Reshaping a minibinder against a Pseudomonas DUF551 protein

The starting design is a helical minibinder of 69 residues that lies across the strands and loops of its target, a DUF551 domain-containing protein from Pseudomonas.

Starting binder: PKRLISRLHNKFQNFTPAIEEEVRNLVRELIRLIGDEGMTRAILQDPINMAPAFKQEAIRDLVEEVLAE

Target: MSFWQSIATAPKDGTEIILRRGDRVTSGAWIVWSNSESEFTSTGVYLGMVEYDSGTSWSSWDGGFTDEEPPTHWQPLPKAHAD

Backbone model:
């Protein structure tokens, strides 16, 4: 039996959960996103990525939620069968 | 290669099955531009590790599939 909870009680620690809005249901998590740039030396040697902005949001597997249409309910992921 | 890496970083963070083929094409283009599969793999670890944790395995699998072509 599925047990939906209000999104207000959802974990925001990166735990993967089931997200819902109306008939839209998919897995996702509260994540930290970043905007970053790659760095190279003048001779073309890669130095890494440098973050210049970041934030948090719900991220879902199918990309179906936005700030304008966020998830409204959640429930824990079902456990996979070991066999 | 800076522009391609920035595009892949963005696409990895917003990865969905709907954009899978576009992402594969960008990885192919980066391999061609860099000219070294090992270096490309190494550079891509950063944007892979910056992607949402629950998506990272799928993205890593995609990258390795393209490198194996």
């Amino acid at each position: 039996m599925s047990f939906w909870q209000s999104i207000a009680t959802a974990p925001k620690d990166g735990t993967e959960i089931i997200l819902r809005r109306g008939d839209r249901v998919t897995s996702g998590a509260w994540i930290v996103w970043s905007n970053s740039e790659s760095e190279f030396t003048s001779t073309g040697v890669y130095l890494g990525m440098v973050e210049y902005d970041s934030g948090t949001s719900w991220s879902s597997w199918d990309g179906g939620f936005t700030d304008e249409e966020p998830p409204t309910h959640w429930q824990p992921l079902p456990k996979a069968h070991a066999d | 290669p800076k522009r391609l890496i920035s595009r892949l970083h963005n696409k990895f963070q917003n990865f969905t099955p709907a954009i899978e083929e576009e992402v594969r094409n960008l990885v192919r283009e980066l391999i061609r531009l860099i000219g070294d599969e090992g270096m490309t793999r190494a550079i891509l670890q950063d944007p892979i590790n910056m992607a949402p944790a629950f998506k990272q395995e799928a993205i890593r699998d995609l990258v390795e599939e393209v490198l194996a072509e």

The binder's first helix runs along the target from Trp33 to Phe40, and its third helix meets target Tyr46 and Met49. Binder Phe15, Pro17, Lys55 and Ala58 gather around target Trp61, while binder Phe54 reaches both that tryptophan and the neighbouring strands. All structures here are computer models, and every effect on binding is predicted from them, not measured. Each trial makes its swaps in the working design, the best binder up to that point.

Does swapping methionine 39, methionine 50 and glutamate 69 to glutamine raise, lower or preserve binding? It preserves predicted binding, so the working design stays. Binder Met50 rested against target Met49, whereas Gln50 hydrogen bonds to target Ser36, and binder Gln13 leaves target Trp33. The other two positions have no lasting contact before or after. The gains and losses may simply cancel.

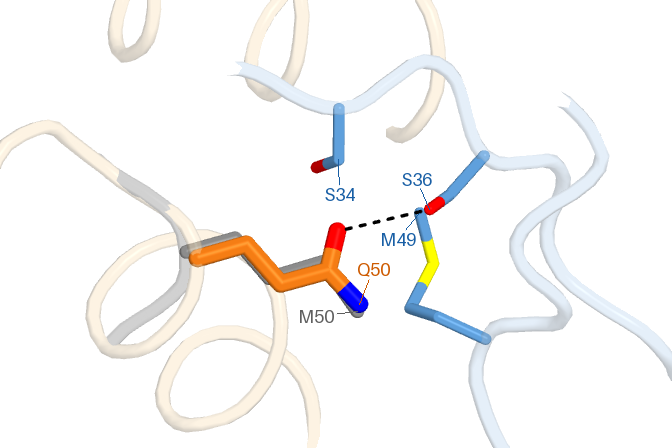
Methionine 50 to glutamine, with the old side chain gray, the new one orange, and target Ser34, Ser36 and Met49 blue. Each close-up shows one of several predicted models, with close polar atoms joined by dashes; only those that persist from model to model count as bonds in the text.

Proline 17 to glutamate, methionine 50 to glutamine and glutamate 57 to arginine: keep or toss? Keep; predicted binding improves, and all three join the working design. Binder position 17 trades packing against target Trp61 for a hydrogen bond between their backbones. Gln50 gives up target Met49 and bonds to target Ser34 and Ser36, whose hydroxyls suit an amide. Position 57 stays off the interface. This trial alone cannot assign the credit.

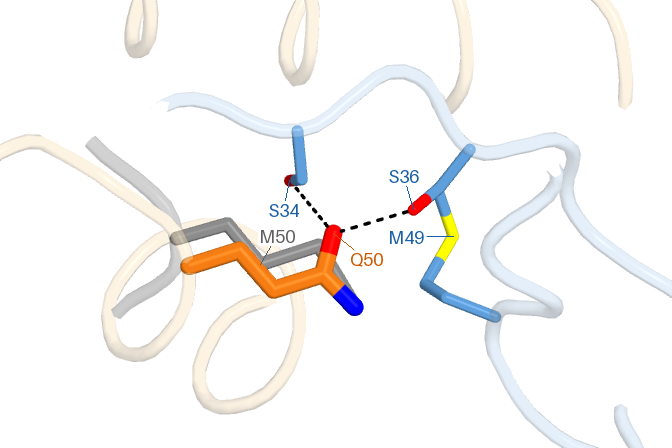
Methionine 50 to glutamine, beside target Ser34, Ser36 and Met49.

Does aspartate 46 to glycine leave binding intact? No, it impairs predicted binding and is dropped. Binder Asp46 hydrogen bonds to target Tyr46 and leans on target Met49, and glycine does neither. New contacts from binder Asn10 to target Asn35 and Ser36 do not compensate. A carboxylate is a good partner for a tyrosine hydroxyl, and glycine may also loosen the third helix.

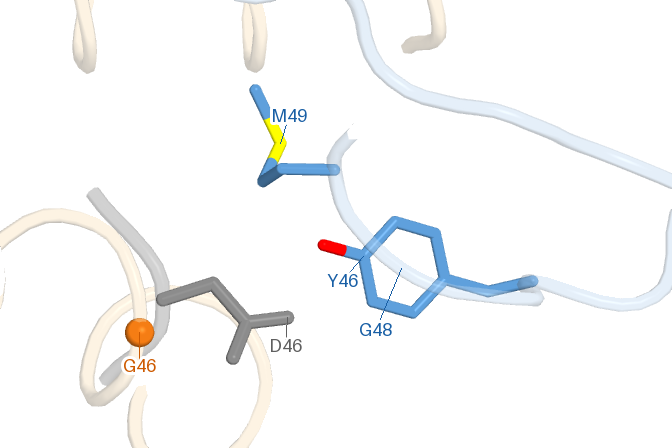
Aspartate 46 to glycine, with target Tyr46, Gly48 and Met49.

What do threonine 16 to valine, glutamate 17 to asparagine and lysine 55 to leucine do to binding? They are predicted to impair it severely and are discarded. In the working design, Thr16 touches target Asp62, Glu17 bonds to the backbone of target Trp61, and Lys55 bonds to target Ser59 and Ser60. The variant cannot be placed reliably, so its contacts are unknown. Losing polar groups here may matter, but no single swap can be blamed.

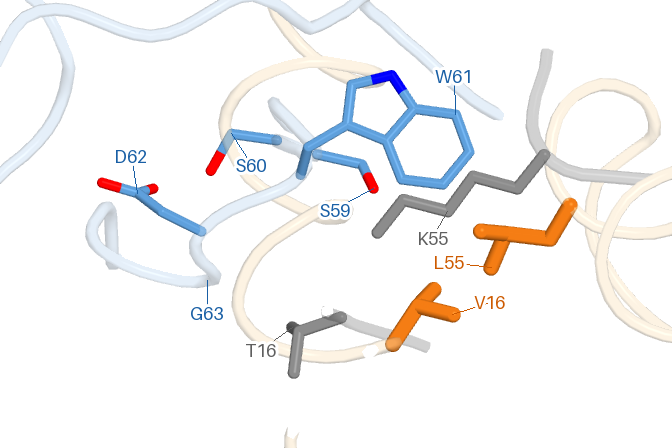
Lysine 55 to leucine and threonine 16 to valine, laid onto the earlier pose beside target Ser59 through Gly63.

Does lysine 55 to arginine raise, lower or preserve binding? It lowers predicted binding sharply, so lysine stays. Both side chains bond to target Ser59 and the Ser60 backbone and lie against target Trp61, so these contacts do not explain the drop. Farther off, binder Pro1 loses target Phe40 and binder Gln50 loses target Ser36, though binder His9 and Asn10 gain contacts. Arginine's bulkier tip may shift how the binder sits.

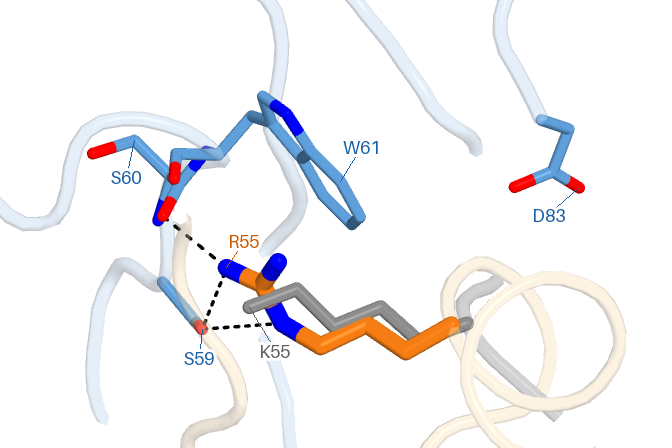
Lysine 55 to arginine, with target Ser59, Ser60, Trp61 and Asp83.

Threonine 16 to isoleucine: keep or toss? Toss; modelled binding becomes far worse. Binder Thr16 sits against target Asp62, and with isoleucine no dependable arrangement of the complex emerges. A small hydroxyl-bearing side chain probably suits that charged neighbour better than a hydrocarbon, which would also fit the earlier trial containing valine.

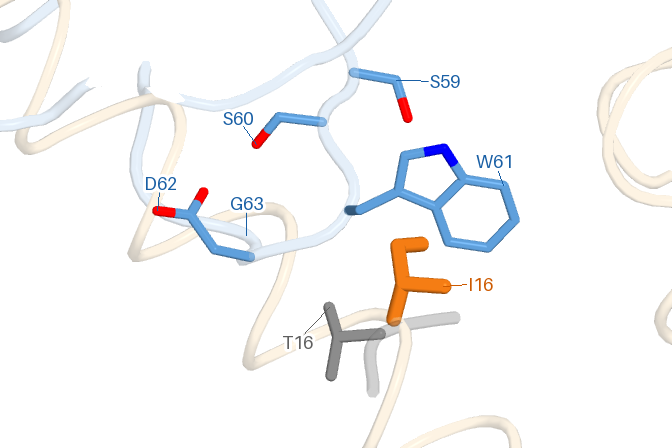
Threonine 16 to isoleucine, laid onto the earlier pose near target Trp61, Asp62 and Gly63.

Does phenylalanine 54 to methionine leave binding intact? No, predicted binding suffers badly, and phenylalanine stays. The binder's ring touches target Glu16, Gly28, Ala29, Ile31, Ser59 and Trp61, while the methionine variant has no trustworthy placement. Small glycine and alanine residues plausibly leave a hollow that a broad, rigid ring fills better than a flexible chain.

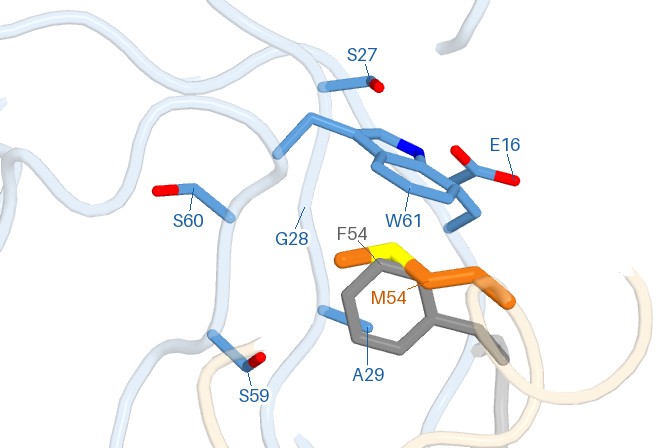
Phenylalanine 54 to methionine, among target Glu16, Gly28, Ala29, Ser59 and Trp61.

What does glutamate 17 to aspartate do to binding? It leaves computed binding about unchanged, and glutamate is retained. The shorter acid keeps the hydrogen bond with target Trp61, understandably, since that bond joins the backbones. Binder Pro1 slips off target Phe40 at no evident cost.

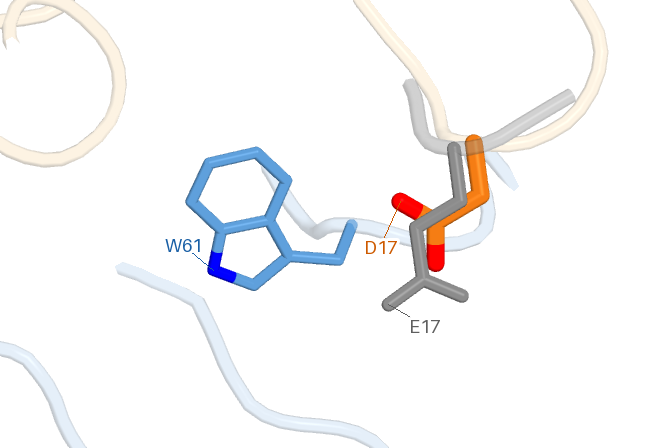
Glutamate 17 to aspartate, next to target Trp61.

Does lysine 2 to asparagine raise, lower or preserve binding? It lowers it greatly in the prediction and is set aside. Either residue makes a backbone hydrogen bond with target Ser38 and rests on target Phe40. The losses lie elsewhere: binder Pro1 leaves target Phe40, and binder Asp46 and Gln50 lose their bonds to target Tyr46 and Ser36, respectively. The swap may disturb the seating of the third helix from a distance.

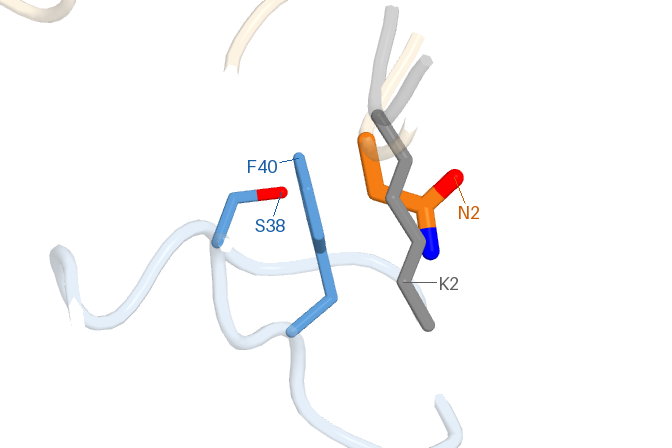
Lysine 2 to asparagine, with target Ser38 and Phe40.

Lysine 2 to histidine: keep or toss? Toss; expected binding again falls steeply. Histidine maintains the contacts with target Ser38 and Phe40, yet the same interactions vanish elsewhere as with asparagine. Two different replacements behaving alike suggest that lysine's length or positive charge matters, though the local contacts do not show how.

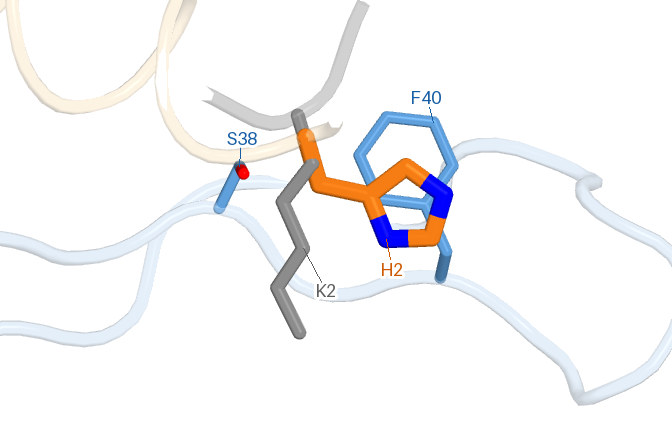
Lysine 2 to histidine, with target Ser38 and Phe40.

Does leucine 8 to isoleucine leave binding intact? Yes, and predicted binding improves, so Ile8 enters the working design. Neither side chain holds a contact with the target, and binder Lys2 and His9 even lose hydrogen bonds to target Ser38 and Ser34. The contacts do not account for the gain. Altered packing of the first helix within the binder is one possibility.

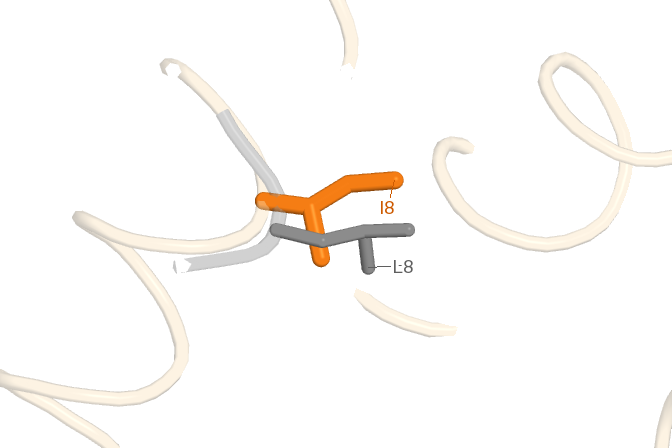
Leucine 8 to isoleucine, with no target residue near enough to draw.

What does alanine 42 to glutamine do to binding? It leaves predicted binding much the same, and alanine stays. This position in the binder's third helix does not steadily engage the target with either residue, so the added amide apparently finds no partner.

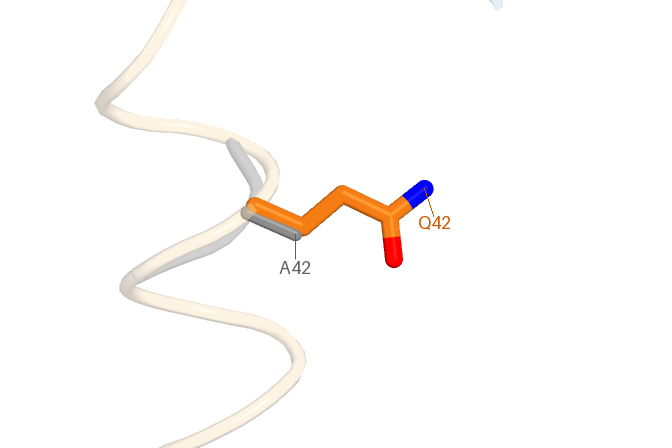
Alanine 42 to glutamine, with no target residue close enough to show.

Does proline 47 to leucine raise, lower or preserve binding? It raises predicted binding, and Leu47 is carried forward. Proline only grazes target Met49, whereas leucine settles against that hydrophobic side chain and probably suits the third helix better too. The first helix also adjusts: binder His9 leaves target Ser36 and Met49 and bonds to the target's Ser34 backbone, while binder Gln13 gains packing against target Trp33 and a bond to target Ser34.

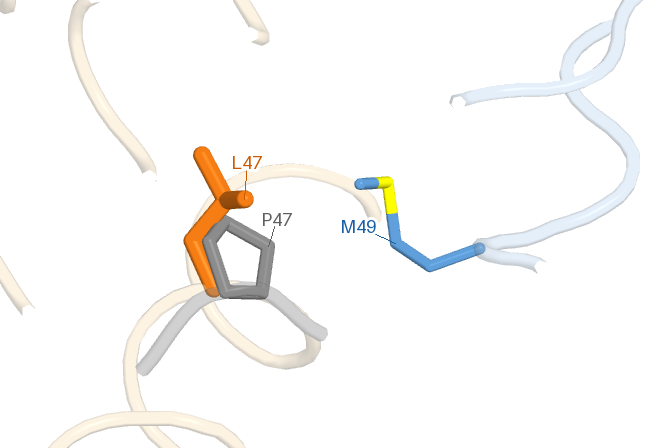
Proline 47 to leucine, beside target Met49.

Alanine 42 to glutamine, now with Leu47 present: keep or toss? Either; modelled binding is about the same, so the working design keeps alanine. Binder Ala42 now touches target Tyr46, and glutamine does likewise without adding a hydrogen bond. Binder Gln13 loses a bond to target Ser34 with little apparent effect.

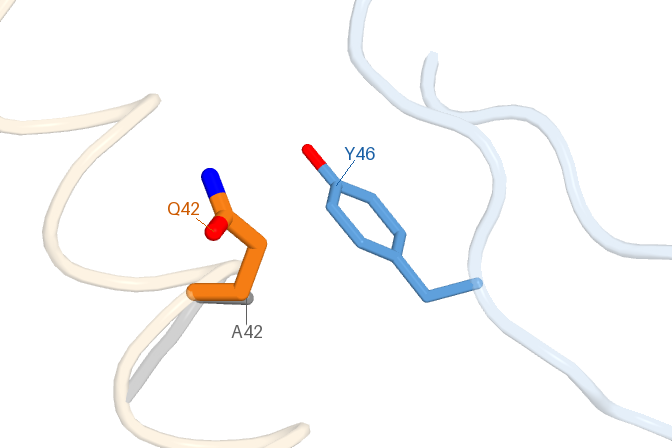
Alanine 42 to glutamine, beside target Tyr46.

Do lysine 2 to histidine, glutamate 17 to tryptophan and lysine 55 to leucine leave binding intact? No, they impair predicted binding, and none is kept. Binder His2 adds contacts with target Ser38, and Trp17 lies against target Asp62, where glutamate only brushed target Trp61. Binder Leu55 still meets that tryptophan but cannot make lysine's hydrogen bonds to target Ser59 and Ser60. Their loss is a plausible cost, although histidine 2 was also unfavorable alone.

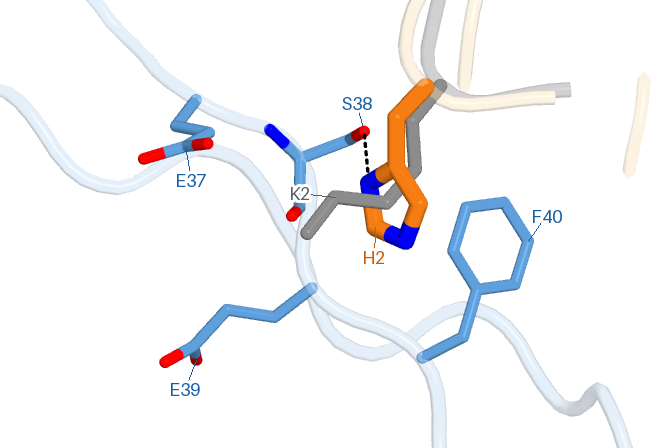
Lysine 2 to histidine, with target Glu37, Ser38, Glu39 and Phe40.

What does glutamate 17 to proline do to binding? Restoring the starting residue impairs computed binding, so glutamate stays. Both only skim target Trp61, but with proline, binder Thr16 loses its contact with that ring, and binder His9 and Gln13 lose bonds to target Ser34. Proline's constrained backbone may distort the loop in a way that glutamate and aspartate do not. This suggests that replacing it contributed to the earlier combined gain.

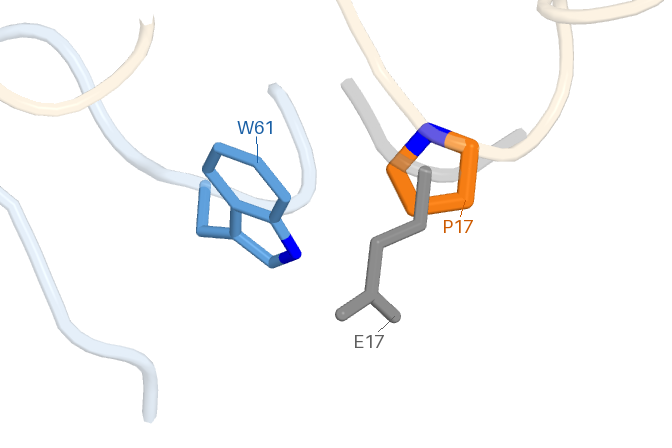
Glutamate 17 to proline, next to target Trp61.

Do glutamate 20 to aspartate, alanine 42 to glutamine and valine 63 to alanine raise, lower or preserve binding? They preserve it in the prediction, and the working design stands. Binder positions 20 and 63 remain off the interface, and position 42 touches target Tyr46 either way. Binder Gln13 loses a bond to target Ser34 and binder Gln50 parts from target Met49, with no clear net penalty.

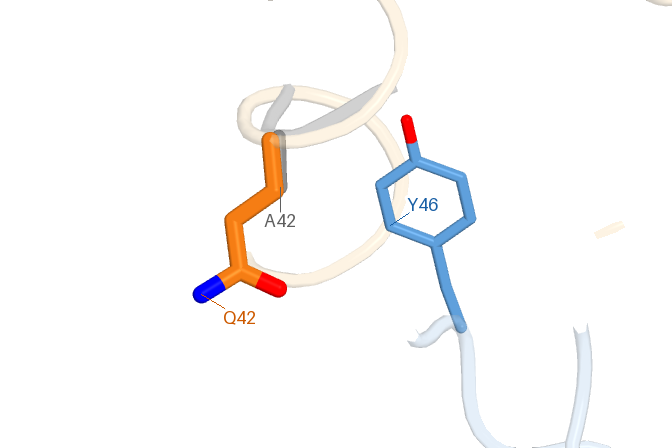
Alanine 42 to glutamine, shown with target Tyr46.

Methionine 39 to glutamate, leucine 47 to valine and phenylalanine 54 to isoleucine: keep or toss? Toss; predicted binding is far worse. Binder Glu39 loses target Val45 but stays on target Tyr46 and bonds to its backbone, and Val47 still reaches target Met49. Binder Ile54 retains only target Gly28 and Ala29 from the ring's broad footprint, and binder Gln13 and Gln50 also shed contacts. Given the methionine result, position 54 is the leading suspect, but it is not isolated here.

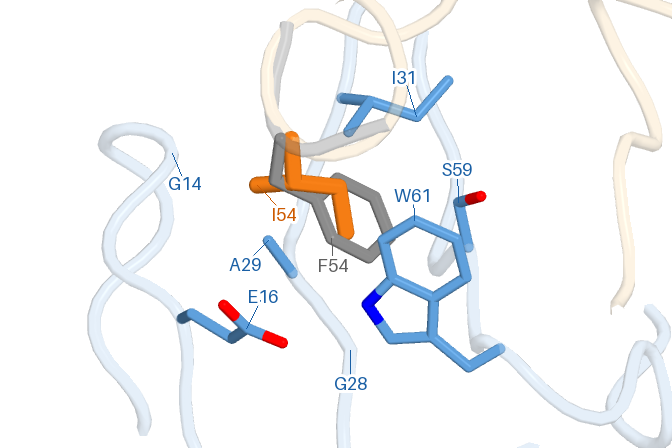
Phenylalanine 54 to isoleucine, among target Glu16, Gly28, Ala29, Ile31, Ser59 and Trp61.

Does phenylalanine 15 to tyrosine leave binding intact? Yes, predicted binding is essentially untouched, and phenylalanine remains. From this binder loop either ring lies against target Trp61. The extra hydroxyl makes no new contact, so the shared aromatic surface is probably what counts.

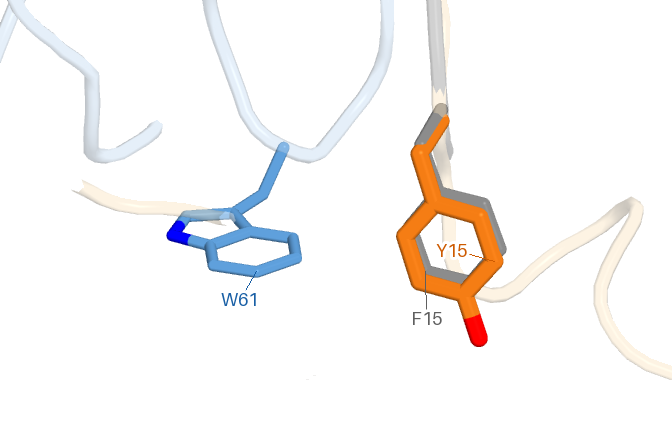
Phenylalanine 15 to tyrosine, against target Trp61.

The best design overall carries leucine 8 to isoleucine, proline 17 to glutamate, proline 47 to leucine, methionine 50 to glutamine and glutamate 57 to arginine. It is predicted to bind far better than the start, and its interface is modelled with confidence.

Final binder: PKRLISRIHNKFQNFTEAIEEEVRNLVRELIRLIGDEGMTRAILQDLINQAPAFKQRAIRDLVEEVLAE

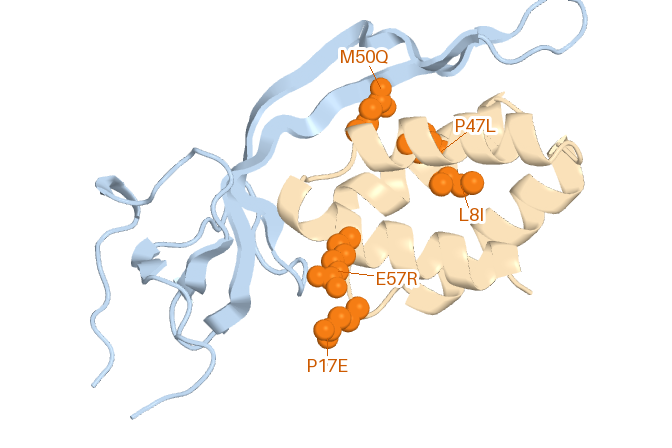
The whole final complex, with the target pale blue, the binder pale orange and the side chains that differ from the start as orange spheres.

The predictions favor a binder that closely surrounds target Trp61. That means phenylalanine at binder position 54 to cover the adjoining strands, lysine at 55 to bond with target Ser59 and Ser60, an aromatic ring at 15, a small polar threonine at 16, and glutamate or aspartate at 17.

Along the binder's third helix, they favor aspartate at 46 for target Tyr46 and hydrophobic leucine at 47 for target Met49. Glutamine at 50 supplies a bond to target Ser36, though its own benefit is never isolated. In the first helix, they favor lysine at 2, beside target Ser38 and Phe40, and isoleucine at 8, with polar His9 and Gln13 in place to meet target Ser34. Binder position 42 accepts alanine or glutamine.

The swaps to avoid, by these predictions, are proline at 17 or 47, glycine at 46, a hydrophobic replacement at 16, a nonaromatic one at 54, and the replacements tried for the lysines at 2 and 55, including the seemingly conservative arginine at 55.